Biochemist: The target is a bacterial protein containing an ArsR-type helix-turn-helix domain, and the binder is an antibody Fv.

Target sequence: MPPRTYHHPDTDEIAIPRVLFALSEPLRLNMVRMLAEQGETDSIDLGPELPRSTLTHHTSLLRESGVVFVRAEGRKCMIRLREDDLEARFPGLLGTVLTGYESAADDRGEADA

Starting Fv: VH: QVQLQQSGPRLVRPSQTLSLTCAISGDSIEISLYAWSWIRQSPSRGLEWLGRTSRTRSGRNDYAVSVKSRITVNPDTSRNQFTLQLNSVTPEDTALYYCARIKKSVNVIDIWGQGTLVTVSS VL: QSALTQPASVSGSPGQSITISCTGTSSDIGGNNMVSWYQQHPDKAPKVLLYEVSTRPSGVSSRFSGSKSGNTASLTISGLQAEDQADYHCSSEDSSKRFVFGGGTKLTVL

Where is the site?

Structural biologist: It is a largely helical, acidic surface that includes target A36, E37, E83, D84 and the stretch from L94 to D106. Numbering is sequential along each chain, antibody included. All structures and outcomes here are computed predictions, not measurements.

Biochemist: What does S to T at heavy-chain position 105 do?

Structural biologist: This CDR-H3 serine rests against target A36, shares a backbone hydrogen bond with it, and hydrogen-bonds to target E83. The calculation disfavors the change. Threonine loses the backbone bond, and heavy-chain I31 leaves target G95. Its extra methyl group may hinder a close approach.

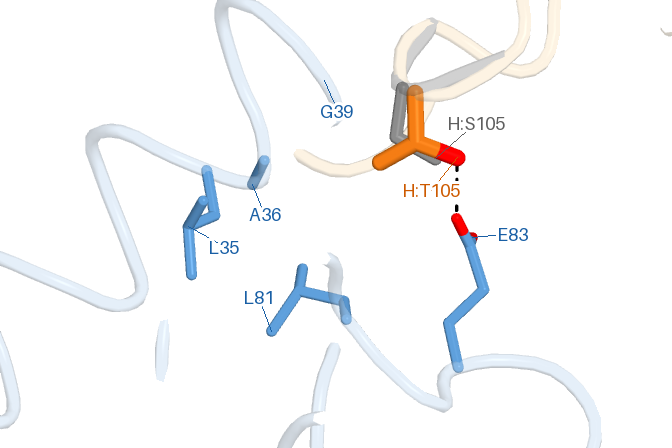
S to T at heavy-chain position 105, with the old side chain gray, the new one orange, and target residues including A36 and E83 blue. Here and below, any dashes link polar atoms that lie close in one sampled model; the text follows the consensus of the predictions, so the two can differ.

Biochemist: And S to R at heavy-chain position 32?

Structural biologist: In CDR-H1, S32 makes a backbone hydrogen bond to target T99. The change is predicted to be harmless, but is not kept. Arginine retains that bond, lies against target T99 and E102, and forms salt bridges with E102 and D106. These contacts do not explain why nothing is gained.

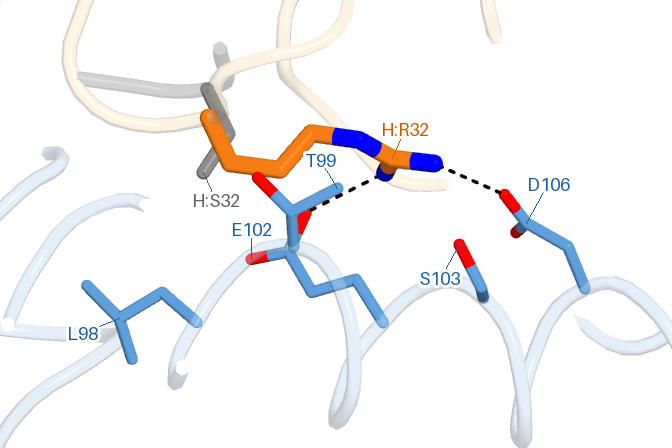
S to R at heavy-chain position 32, near target T99, E102 and D106.

Biochemist: What about heavy-chain S to F at position 32 with S to Y at position 105?

Structural biologist: The former serine contacts target T99, the latter A36 and E83. This variant is predicted to bind far worse, and has no reliable placement. Tyrosine may crowd target A36, though either change could be responsible.

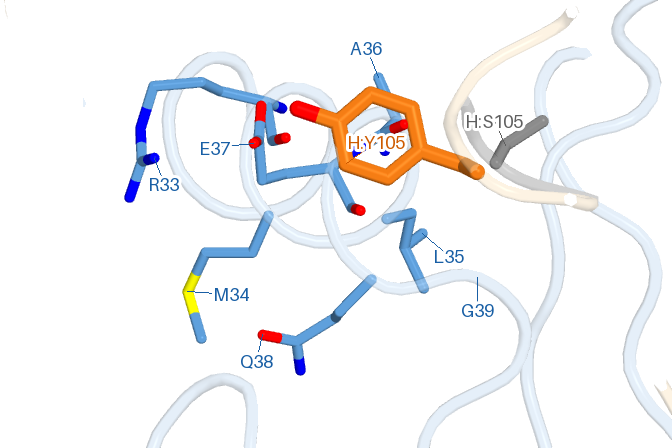
S to Y at heavy-chain position 105, overlaid on the earlier pose beside target A36 and E37.

Biochemist: How does R to P at heavy-chain position 57 fare?

Structural biologist: R57, in CDR-H2, makes a salt bridge with target D106 and leans on A111. The variant is about equal by the score, so the starting design stays. Proline only grazes D106, and heavy-chain I31 loses target G95. The salt bridge appears dispensable.

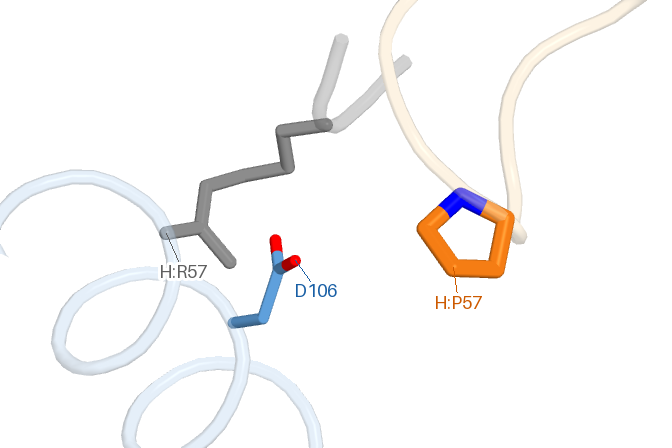
R to P at heavy-chain position 57 near target D106, with the old binder overlaid on the new pose.

Biochemist: And R to Q at heavy-chain position 57?

Structural biologist: Replacing the same arginine beside target D106 and A111 is again predicted to be neutral, and is not adopted. Glutamine just brushes target A111 and D112, further suggesting that the arginine contributes little.

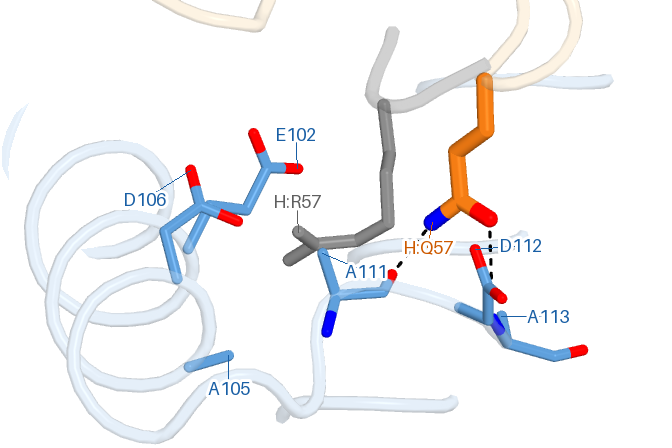
R to Q at heavy-chain position 57, near target D106, A111 and D112.

Biochemist: What of heavy-chain L to N at position 33 with S to I at position 105?

Structural biologist: L33 in CDR-H1 sits against target L94 and G95, while S105 meets target A36 and E83. The pair is strongly disfavored by the calculation, with no dependable pose. Lost hydrophobic packing and a branched side chain near A36 are both plausible causes.

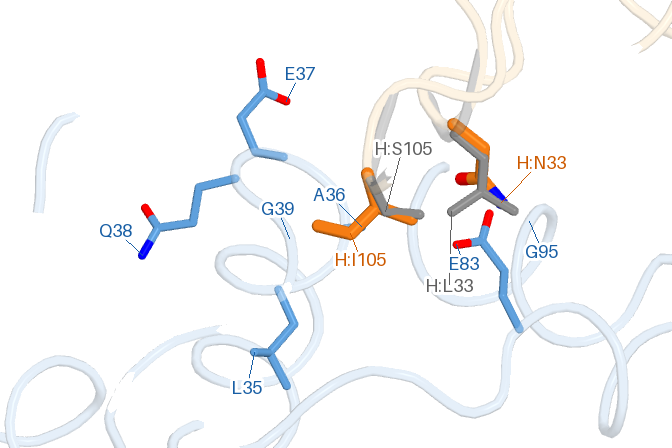
Heavy-chain L to N at position 33 and S to I at position 105, overlaid on the earlier pose near target A36, E83 and G95.

Biochemist: Suppose heavy-chain S to N at position 32 accompanies R to Y at position 57?

Structural biologist: The serine bonds to target T99, and the arginine contacts target D106 and A111. By the model, this variant is much less likely to bind. Its placement is uncertain, and since each position tolerates other changes, the cause is unclear.

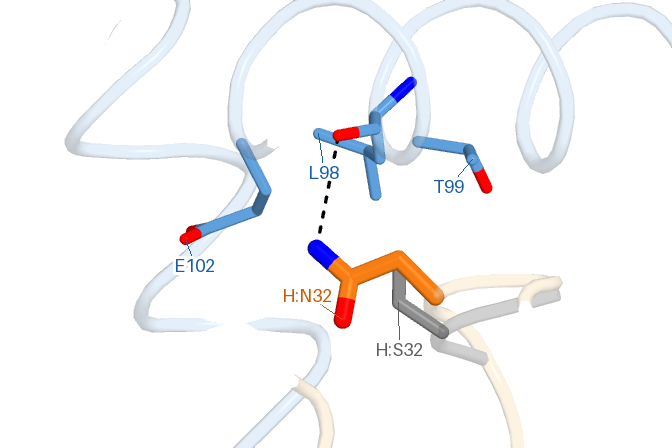
S to N at heavy-chain position 32, near target L98, T99 and E102.

Biochemist: What happens with K to R at heavy-chain position 103?

Structural biologist: This CDR-H3 lysine lies along target E83 and forms a salt bridge with D84. The variant is predicted to bind better and becomes the current lead. Arginine keeps those contacts and also pairs with the charge of E83, probably because its broad guanidinium group can span neighboring carboxylates. Heavy-chain T56 also settles against target D112.

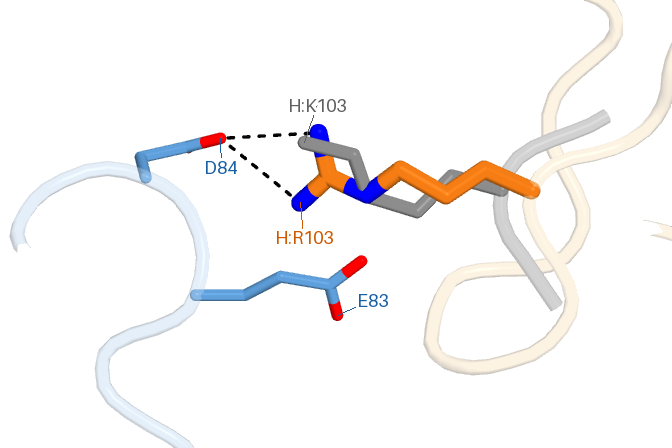
K to R at heavy-chain position 103, beside target E83 and D84.

Biochemist: Then R to V at heavy-chain position 103?

Structural biologist: That arginine bridges target E83 and D84. The change is predicted to be very harmful, leaving no trustworthy pose. Short, uncharged valine presumably offers those acids nothing.

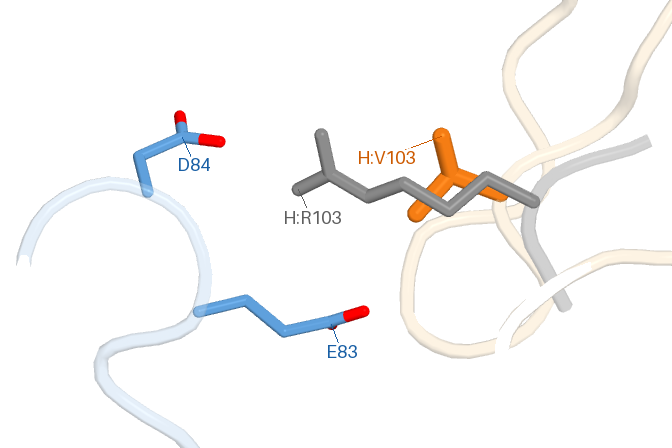
R to V at heavy-chain position 103, beside target E83 and D84.

Biochemist: How about E to A at light-chain position 52?

Structural biologist: E52, in CDR-L2, only skims target R80. The calculation is essentially indifferent, and the current lead stands. Alanine makes no lasting contact, and heavy-chain T56 loses its packing against target D112. Position 52 looks peripheral.

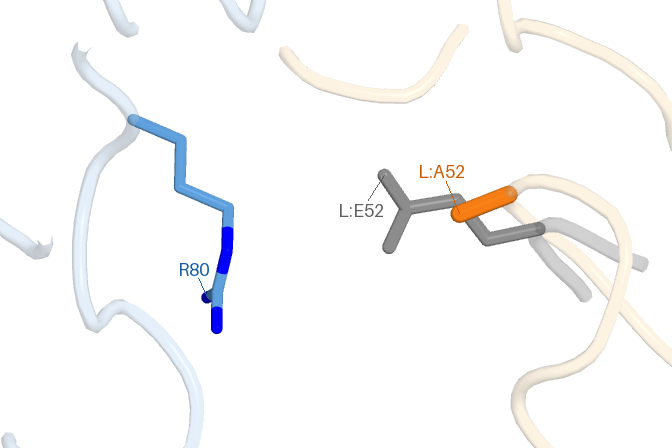
E to A at light-chain position 52, near target R80.

Biochemist: And K to V at heavy-chain position 104?

Structural biologist: K104 in CDR-H3 forms a salt bridge with target E37. The variant is far inferior by the score. Valine hardly reaches target A36 through G39, and the Fv shifts. Heavy-chain R52 and R55 pick up target E37 and A36, respectively, but heavy-chain S32 loses its hydrogen bond, and T56 and R103 lose packing. The lysine probably helps fix the orientation.

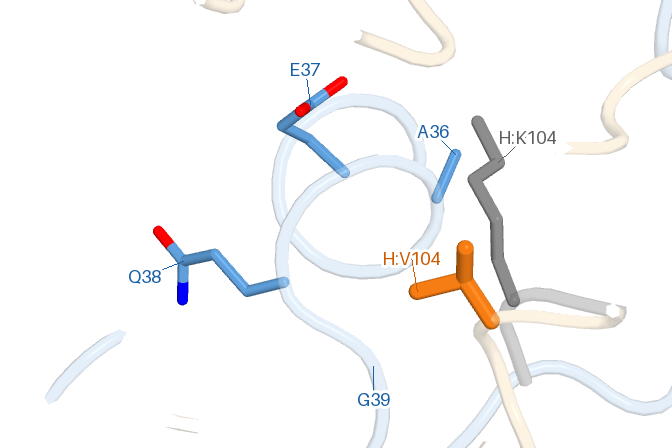
K to V at heavy-chain position 104 near target A36 through G39, with the old binder overlaid on the new pose.

Biochemist: What about heavy-chain T to R at position 56 with S to T at position 105?

Structural biologist: T56 in CDR-H2 touches and hydrogen-bonds to target D112, while S105 contacts target A36 and E83. The combination is predicted to bind worse. Arginine merely brushes target A111 and D112, and threonine again lacks the backbone bond to A36. That loss may suffice, but the arginine's share is unknown.

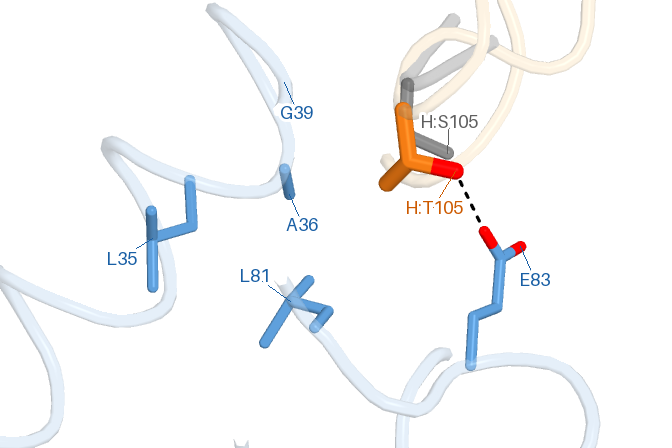
S to T at heavy-chain position 105, near target A36 and E83.

Biochemist: What does R to S at heavy-chain position 103 give?

Structural biologist: It replaces the arginine paired with target E83 and D84, and the calculation heavily disfavors it. No convincing pose emerges, suggesting that polarity without length or charge is insufficient.

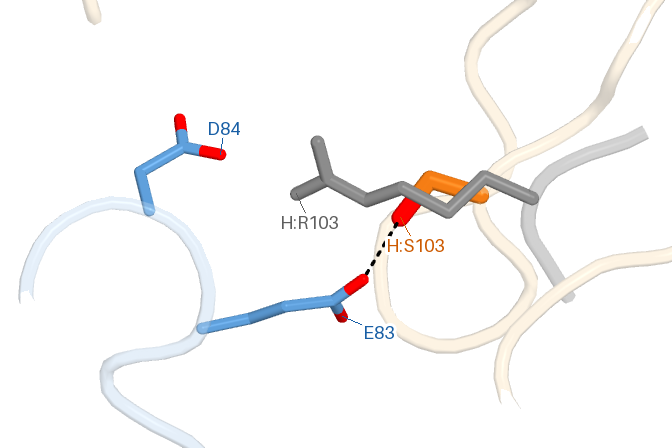
R to S at heavy-chain position 103, beside target E83 and D84.

Biochemist: And heavy-chain I to S at position 31 with R to H at position 103?

Structural biologist: I31 in CDR-H1 rests on target G95, and R103 engages target E83 and D84. The variant is far less likely to bind, by the model, which cannot place it reliably. Histidine is shorter and mostly neutral, a likely problem here, though losing isoleucine may contribute.

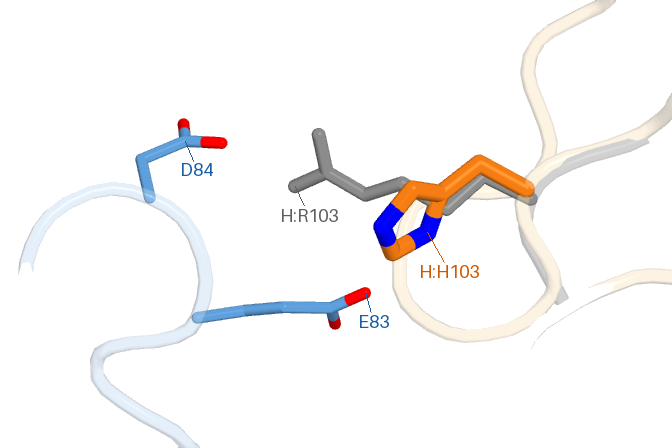
R to H at heavy-chain position 103, overlaid on the earlier pose beside target E83 and D84.

Biochemist: How does S to P at heavy-chain position 32 fare?

Structural biologist: The serine has its backbone hydrogen bond to target T99. Proline is predicted to be helpful and joins heavy-chain R103 in the current lead. It gives up that bond and nestles against target L98, T99 and E102, while heavy-chain T56 leaves target D112. The ring's packing, and perhaps a stiffer loop, may outweigh the losses.

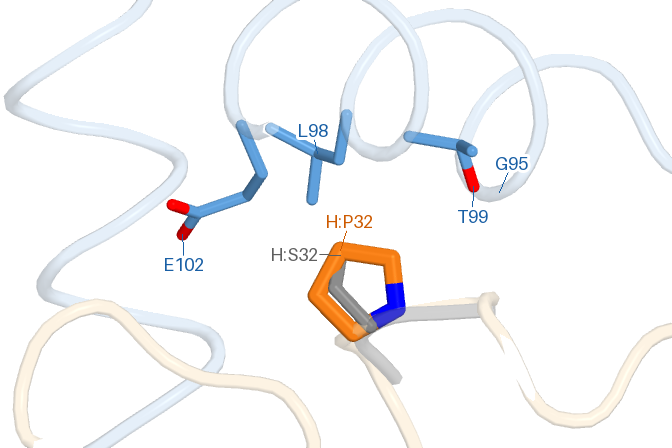
S to P at heavy-chain position 32, near target L98, T99 and E102.

Biochemist: What of heavy-chain T to N at position 56 with R to H at position 103?

Structural biologist: T56 now only grazes target E37 and E102, while R103 still bridges target E83 and D84. This variant is predicted to bind much worse, and its pose is unresolved. Losing arginine is the likelier cause, given the other changes at 103, although histidine is not isolated here.

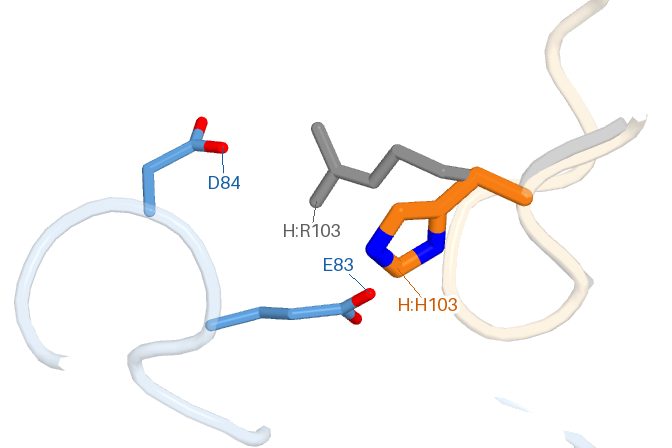
R to H at heavy-chain position 103, superimposed on the earlier pose near target E83 and D84.

Biochemist: And R to P at heavy-chain position 55 with Y to R at light-chain position 51?

Structural biologist: R55 in CDR-H2 makes a salt bridge with target D106, and the framework residue Y51 hydrogen-bonds to target D84. The variant is superior by the score, so both changes enter the current lead. Proline has no persistent target contact, while the new arginine forms a salt bridge with D84. Added charge there may help, as may a more rigid CDR-H2, but the effects cannot be separated.

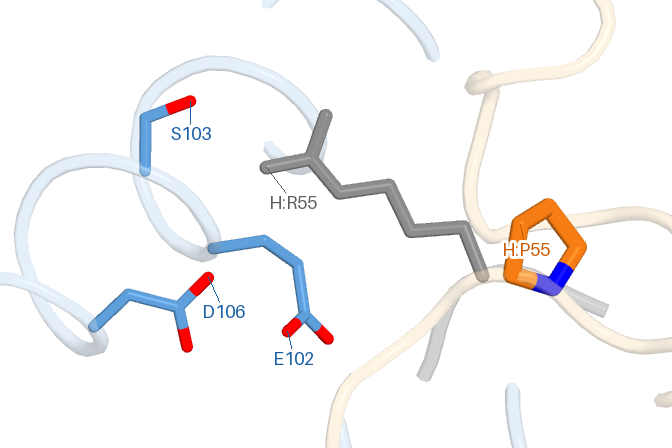
R to P at heavy-chain position 55, near target E102, S103 and D106.

Biochemist: Which design ranks highest overall?

Structural biologist: That one, carrying heavy-chain P32, P55 and R103 with light-chain R51. It is predicted to bind far better than the start, with a confidently modelled interface.

Final Fv: VH: QVQLQQSGPRLVRPSQTLSLTCAISGDSIEIPLYAWSWIRQSPSRGLEWLGRTSPTRSGRNDYAVSVKSRITVNPDTSRNQFTLQLNSVTPEDTALYYCARIRKSVNVIDIWGQGTLVTVSS VL: QSALTQPASVSGSPGQSITISCTGTSSDIGGNNMVSWYQQHPDKAPKVLLREVSTRPSGVSSRFSGSKSGNTASLTISGLQAEDQADYHCSSEDSSKRFVFGGGTKLTVL

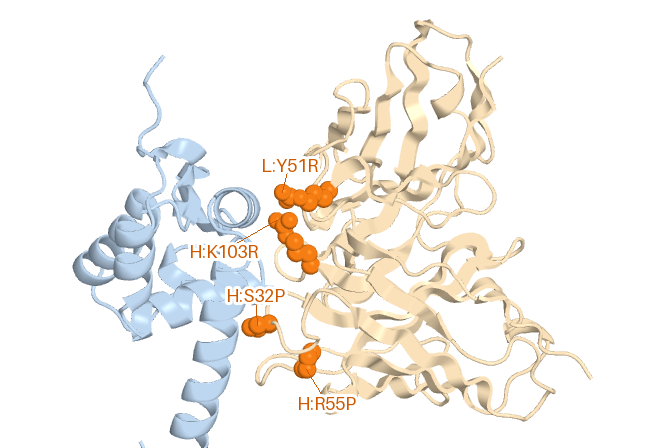
The whole final complex, with the target pale blue, the binder pale orange, and side chains that differ from the start as orange spheres.

Biochemist: So what does this target want from a binder?

Structural biologist: The predictions favor long, positive side chains at particular acids: arginine at heavy-chain 103 for target E83 and D84, lysine at heavy-chain 104 for target E37, and possibly arginine at light-chain 51 for D84. They prefer a small serine at heavy-chain 105, whose backbone bonds to target A36. Along the target helix from L94 to E102, they favor proline at heavy-chain 32, with heavy-chain L33 packing alongside, though the leucine's own contribution is not isolated.

Salt bridges are not rewarded everywhere: those to target D106 from heavy-chain 32 or 57 make little predicted difference. The changes to avoid, by the model, are short or uncharged residues at heavy-chain 103 and 104, and branched or bulky ones at 105.